# Side chains at the interface of a PyrR minibinder

PyrR is a bifunctional bacterial protein known for regulating pyrimidine biosynthesis genes. The target here was PyrR from Desulfovibrionales, possibly a single domain of it. The binding site spanned a helix and neighboring loops and strands, with hydrophobic side chains lying among charged ones.

Target sequence: MSSTLLLEKNEMARILDRLASQVLERHARCENVMLVGIQRRGADLARRLGALIEARLGAQVPLGTLDINLYRDDWTSLEGKPHIGQSNIPGSVDERVILLVDDVLFSGRTVRAALEALLDYGRPRAVELLVLIDRGHRELPIHADYVGRVVNTSRHEHVDVLLEERDGEDAVRLGDN

The starting design was a 63-residue minibinder that faced this site with its second and third helices.

Starting sequence: GRRFRRLMNAARRDPEARKHYDFFLRVRRRYDDEDELMEFLRNLMKDFFGGGFDFDEWLERYR

All structures and binding outcomes here were computed, and none was measured in the lab. Each design made one change to the baseline, meaning the best design up to that point.

## The edges of the binding face

Engineered into the starting design, asparagine in place of Glu16 loosened predicted binding. The glutamate, on the binder's second helix, had only grazed the target's Pro141, and the variant could not be placed on the target with confidence. Losing the charge or shortening the side chain may have mattered, but so faint a contact did not explain the result.

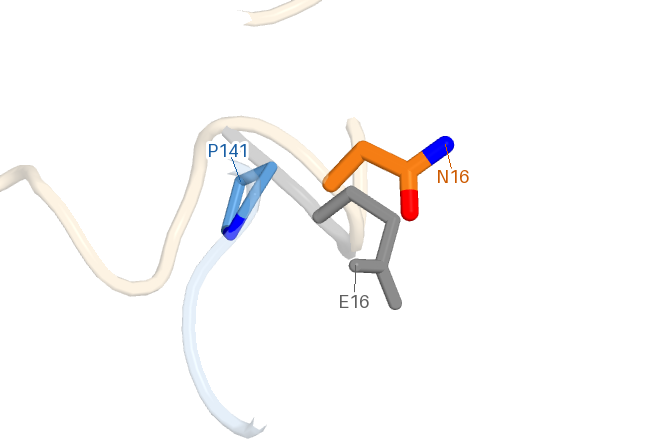
Asparagine (orange) in place of Glu16 (gray), overlaid on the baseline pose, with the target's Pro141 in blue. In every panel, a dashed line is a polar contact in that particular model; the discussion ignores those that don't recur across predictions.

Asparagine in place of Gly50 left the baseline as much the better predicted binder. Gly50 sat in the loop after the third helix, just brushing the target's His143, and the variant had no reliable bound position. Glycine allows backbone shapes that most residues resist, so this loop may have needed its flexibility or small size.

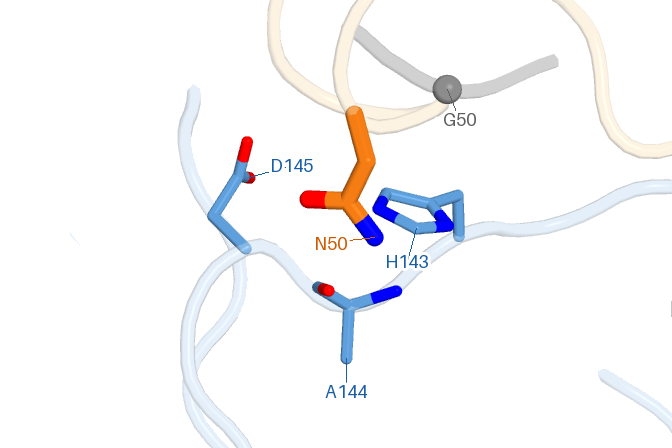
Asparagine in place of Gly50, overlaid on the baseline pose, with the target's His143, Ala144 and Asp145.

When phenylalanine went in place of Tyr31, modelled binding fell sharply. The tyrosine, in the loop between the second and third helices, had rested against the target's Arg123. Phenylalanine kept the ring and lacked only the hydroxyl, yet no dependable complex emerged, suggesting that a polar tip suited this charged surface.

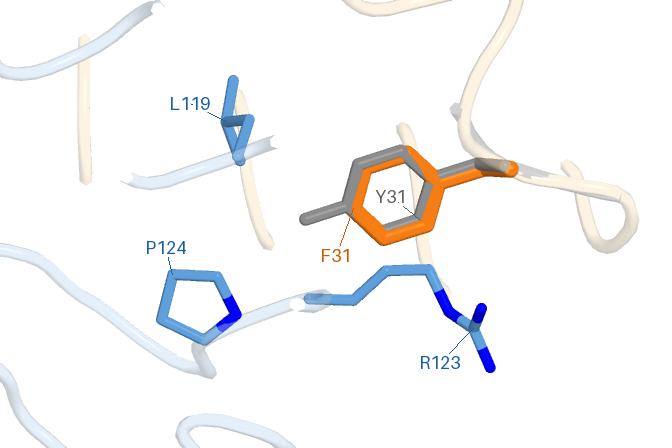
Phenylalanine in place of Tyr31, overlaid on the baseline pose, with the target's Leu119, Arg123 and Pro124.

With isoleucine in place of Lys46, the binder was expected to bind far less tightly. This third-helix lysine had scarcely reached the target's His143, and the variant's placement was uncertain, so the contacts offered little explanation. Isoleucine branches close to the backbone and may have suited the helix less well.

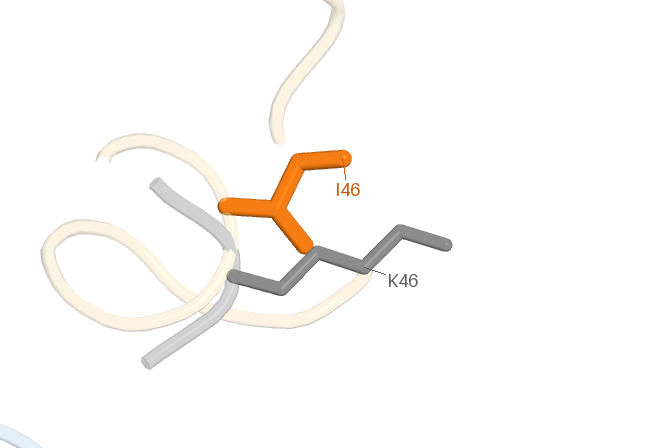
Isoleucine in place of Lys46, with no target residue near enough to be drawn.

## Polar side chains on the two helices

According to the model, leucine in place of His20 likely diminished binding a great deal. From the second helix, the histidine had hydrogen bonded to the target's Arg112 and the backbone of Pro141, while packing against Leu140 and Pro141. The variant had no trustworthy pose. A leucine side chain can pack but cannot hydrogen bond, which may account for the loss.

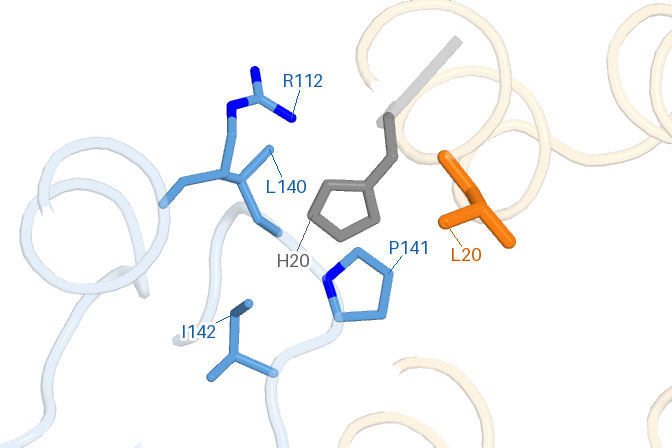
Leucine in place of His20, overlaid on the baseline pose, with the target's Arg112, Leu140, Pro141 and Ile142.

Glutamate in place of Asn43 badly hurt predicted binding. The asparagine, on the third helix, had lain against the target's Ala126 and hydrogen bonded to the backbone of Arg125. Its amide can donate a hydrogen bond, whereas a charged glutamate side chain cannot, one possible reason the variant found no convincing fit.

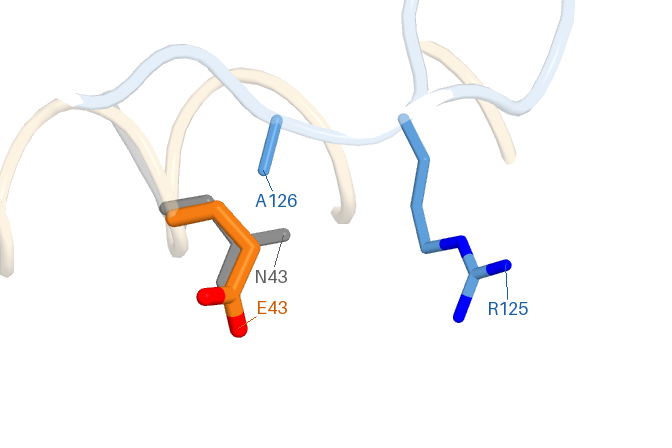
Glutamate in place of Asn43, overlaid on the baseline pose, with the target's Arg125 and Ala126.

## The loops and their flanking helices

Built into the still unchanged starting design, arginine in place of Gly51 tightened predicted binding. This loop glycine had barely met the target's His143, while the arginine reached out to pack against the target's Arg26 and Asp145. Elsewhere, the binder's Arg30 gained a hydrogen bond to the backbone of the target's Leu119. The added packing and the nearby acidic aspartate plausibly outweighed the cost of bringing two arginines together. This design became the baseline.

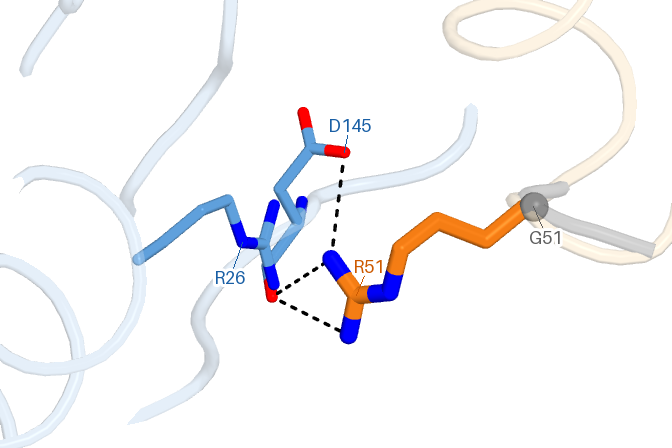
Arginine in place of Gly51, with the target's Arg26 and Asp145.

Against a design with tryptophan in place of Glu36, the new baseline was computed to be by far the better binder. The glutamate, early in the third helix, had formed a salt bridge with the target's Arg123, despite lying near the target's similarly charged Glu95. The variant could not be positioned reliably. Tryptophan removed the charge and added a large ring, which may have fitted poorly in these polar surroundings.

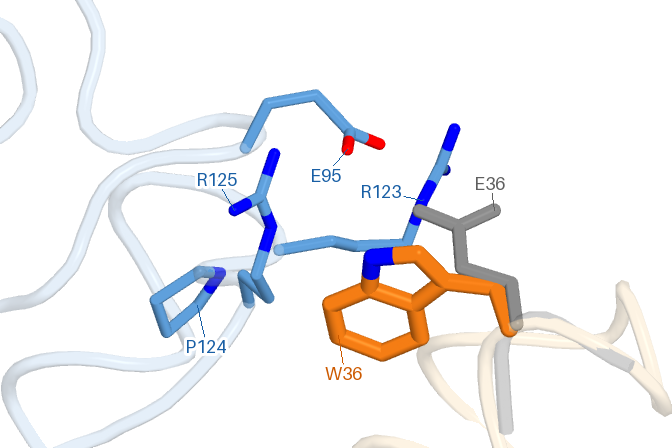
Tryptophan in place of Glu36, overlaid on the baseline pose, with the target's Glu95, Arg123, Pro124 and Arg125.

Putting methionine in place of His20 sent predicted binding steeply down. The histidine's hydrogen bonds to the target's Arg112 and Pro141 were beyond a methionine side chain, and no clear binding arrangement emerged. Methionine is more flexible than leucine, so adaptable hydrophobic packing alone appeared insufficient here.

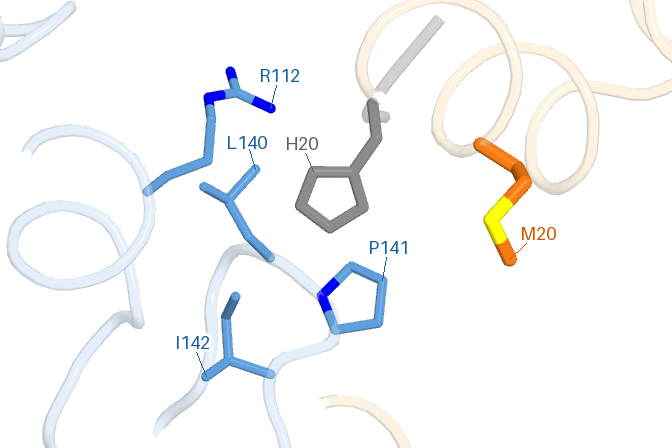
Methionine in place of His20, overlaid on the baseline pose, with the target's Arg112, Leu140, Pro141 and Ile142.

With proline in place of Asp32, the binder was expected to hold on much more tightly. The aspartate, in the loop between the second and third helices, had made no consistent target contact. Proline only skimmed the target's Arg123, and the binder's Leu44 lost its packing against the target's Leu115, so the contacts did not explain the gain. Proline restricts the backbone and may have steadied the loop in a useful shape. Pro32 joined Arg51 in the baseline.

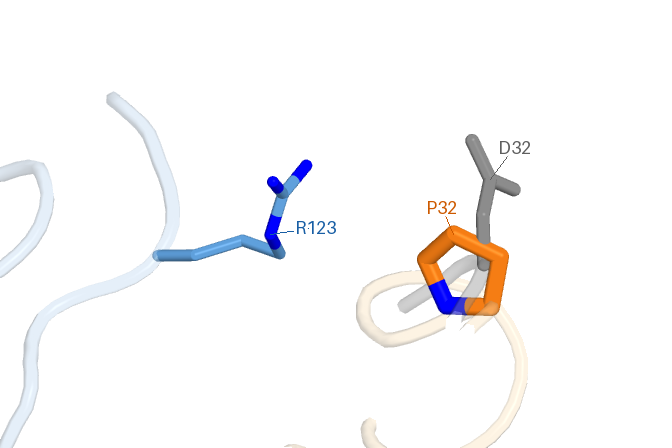
Proline in place of Asp32, with the target's Arg123.

The model indicated that isoleucine in place of Phe48 likely weakened binding severely. At the end of the third helix, the phenylalanine had pressed against the target's Ile142, whereas the variant's position was unresolved. Both side chains are hydrophobic, so the ring's reach or flat shape probably mattered.

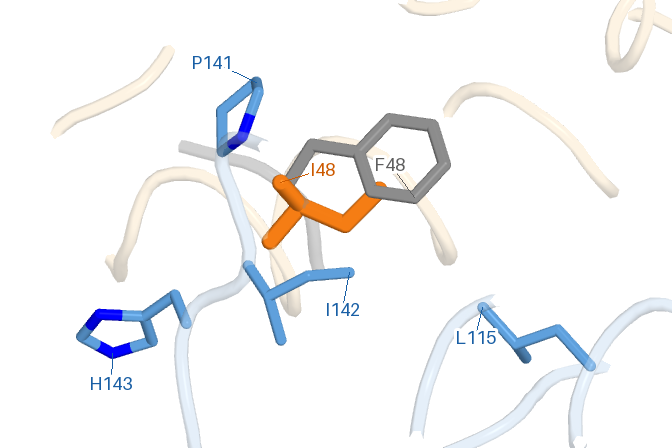
Isoleucine in place of Phe48, overlaid on the baseline pose, with the target's Leu115, Pro141, Ile142 and His143.

Phenylalanine in place of Arg51 did great harm to modelled binding. The arginine had lain against the target's Arg26, but the ring found no lasting partner. The binder's Leu44 regained its contact with the target's Leu115, evidently without making up the difference. A long, flexible, charged side chain seemed better suited to this polar edge.

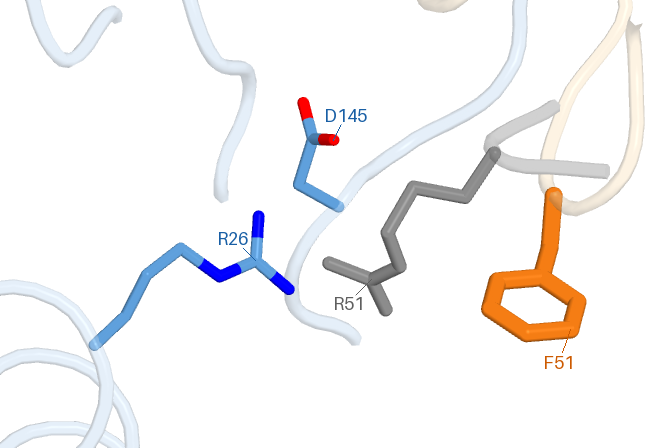
Phenylalanine in place of Arg51, with the target's Arg26 and Asp145.

Introduced into the baseline, tyrosine in place of His20 greatly loosened predicted binding. Tyrosine offered both a ring and a hydrogen bonding group, yet it too gave no credible complex. The histidine's compact size and the placement of its nitrogens may have been what let it engage the target's Arg112 and Pro141 together.

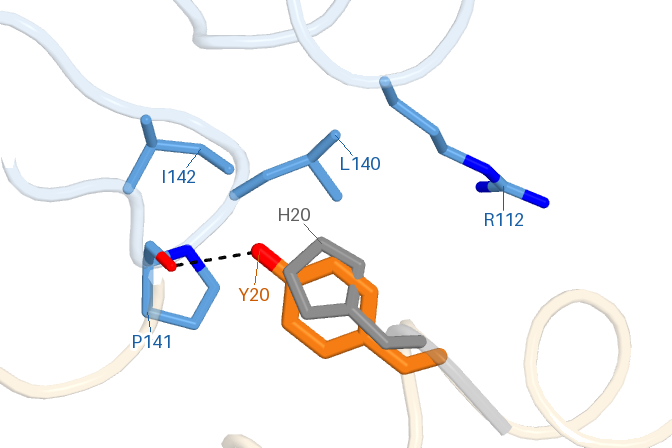
Tyrosine in place of His20, with the target's Arg112, Leu140, Pro141 and Ile142.

## The surface around the target's Val127

A design with leucine in place of Asp47 was predicted to outperform the baseline by a wide margin. The aspartate, on the third helix, had held a negative charge near the target's Asp145. Leucine removed that pairing, kept the backbone hydrogen bond with the target's His143, and packed against the target's Leu115 and Val127.

Nearby, the binder's Asn43 recovered its hydrogen bond to the backbone of the target's Arg125, and the binder's Leu44 again met the target's Leu115. The binder's Phe48 also gained a backbone-to-backbone hydrogen bond with the target's Ile142. Trading repulsion for hydrophobic packing probably seated the helix better. Leu47 was carried forward with Pro32 and Arg51.

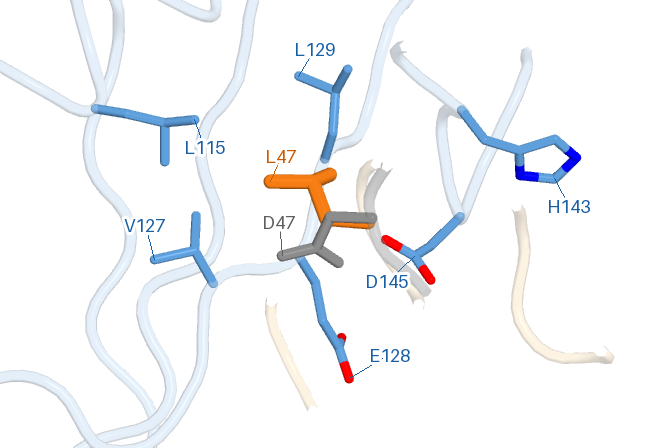
Leucine in place of Asp47, with the target's Leu115, Val127, His143 and Asp145 among the residues drawn.

When leucine went in place of Phe40, computed binding dropped. The third-helix ring had spread across the target's Pro124, Arg125, Ala126 and Val127, while leucine made only glancing contact with the target's Leu119, Pro124 and Arg125.

Neighboring contacts shifted too. The binder's Tyr31 lost a hydrogen bond to the backbone of the target's Pro124, and the binder's Glu39 came away from the target's Arg125. The binder's Asn43 moved its hydrogen bond along the target backbone from Arg125 to Val127, and the binder's Arg30 gained one from its own backbone to the target's Arg123. These rearrangements apparently could not replace the ring's broad coverage, and Phe40 stayed.

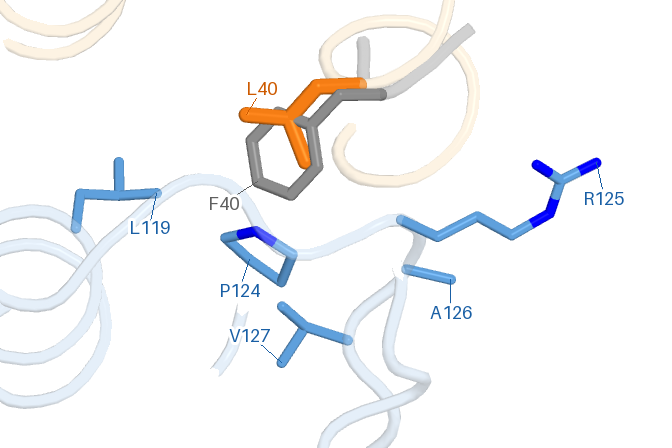
Leucine in place of Phe40, with the target's Leu119 and Pro124 through Val127.

## Charged residues at the rim

With leucine in place of Lys19, the binder was expected to bind about as tightly as before. The second-helix lysine had hydrogen bonded to the backbone of the target's Glu139 and leaned on Leu140 and Pro141. Leucine kept only the Pro141 packing and the hydrogen bond from its own backbone to the target's Arg112. The other contacts therefore seemed dispensable, though the baseline retained lysine.

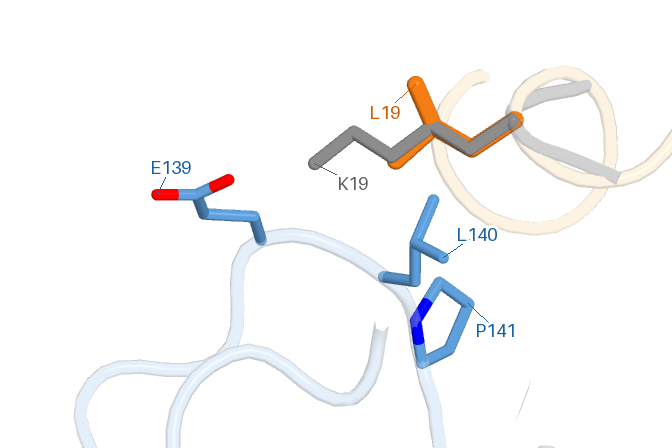
Leucine in place of Lys19, with the target's Glu139, Leu140 and Pro141.

Glutamine in place of Glu36 was roughly neutral for predicted binding. The salt bridge to the target's Arg123 gave way to a hydrogen bond with the target's Glu95. This suggested that tryptophan's earlier penalty owed more to its bulk or hydrophobic character than to the missing charge. The baseline kept glutamate.

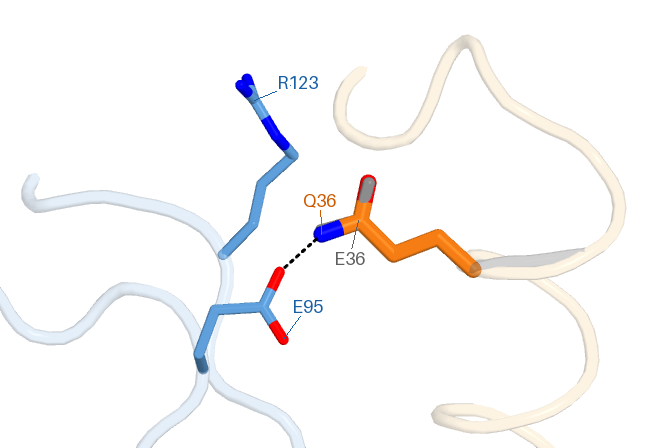
Glutamine in place of Glu36, with the target's Glu95 and Arg123.

## The whole interface

The best design in the series carried proline in place of Asp32, leucine in place of Asp47 and arginine in place of Gly51. It ranked far above the start in predicted binding, with a confidently modelled interface.

Final sequence: GRRFRRLMNAARRDPEARKHYDFFLRVRRRYPDEDELMEFLRNLMKLFFGRGFDFDEWLERYR

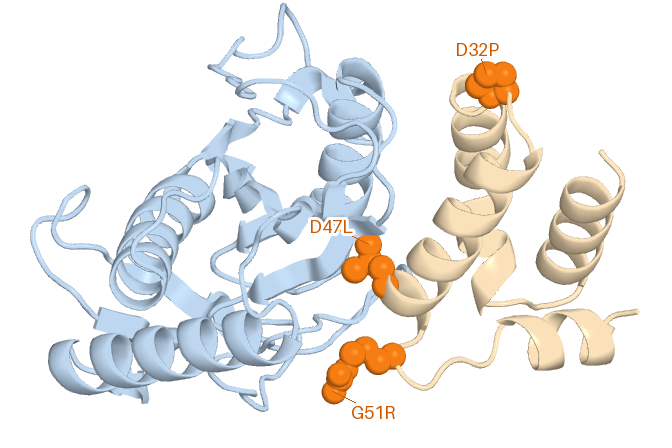
The final complex, with the target in pale blue, the binder in pale orange and the side chains that differ from the start as orange spheres.

The predictions favored a hydrophobic center on the binder's third helix: aromatic rings at 40 and 48, and leucine at 47, together covering the target's Leu115, Ile142 and the stretch from Pro124 to Val127. The binder's Phe23, Leu44 and Phe49 added packing, and its Arg26 and Arg30 formed salt bridges with the target's Glu116 and Asp120, although none of these was varied.

Around that center, the predictions favored particular polar side chains on the binder: histidine at 20, tyrosine at 31 and asparagine at 43, each hydrogen bonded to the target's backbone in the final model. In the loops, they preferred proline at 32, glycine at 50 and arginine at 51. Position 19 accepted lysine or leucine, and position 36 glutamate or glutamine.

The modelled outcomes argued against acidic side chains at binder positions 43 and 47, smaller aliphatic replacements for the rings at 40 and 48, and bulky aromatics at 20, 36 and 51. They also favored keeping Glu16 and Lys46, a reminder that a residue with little target contact was not necessarily free to change.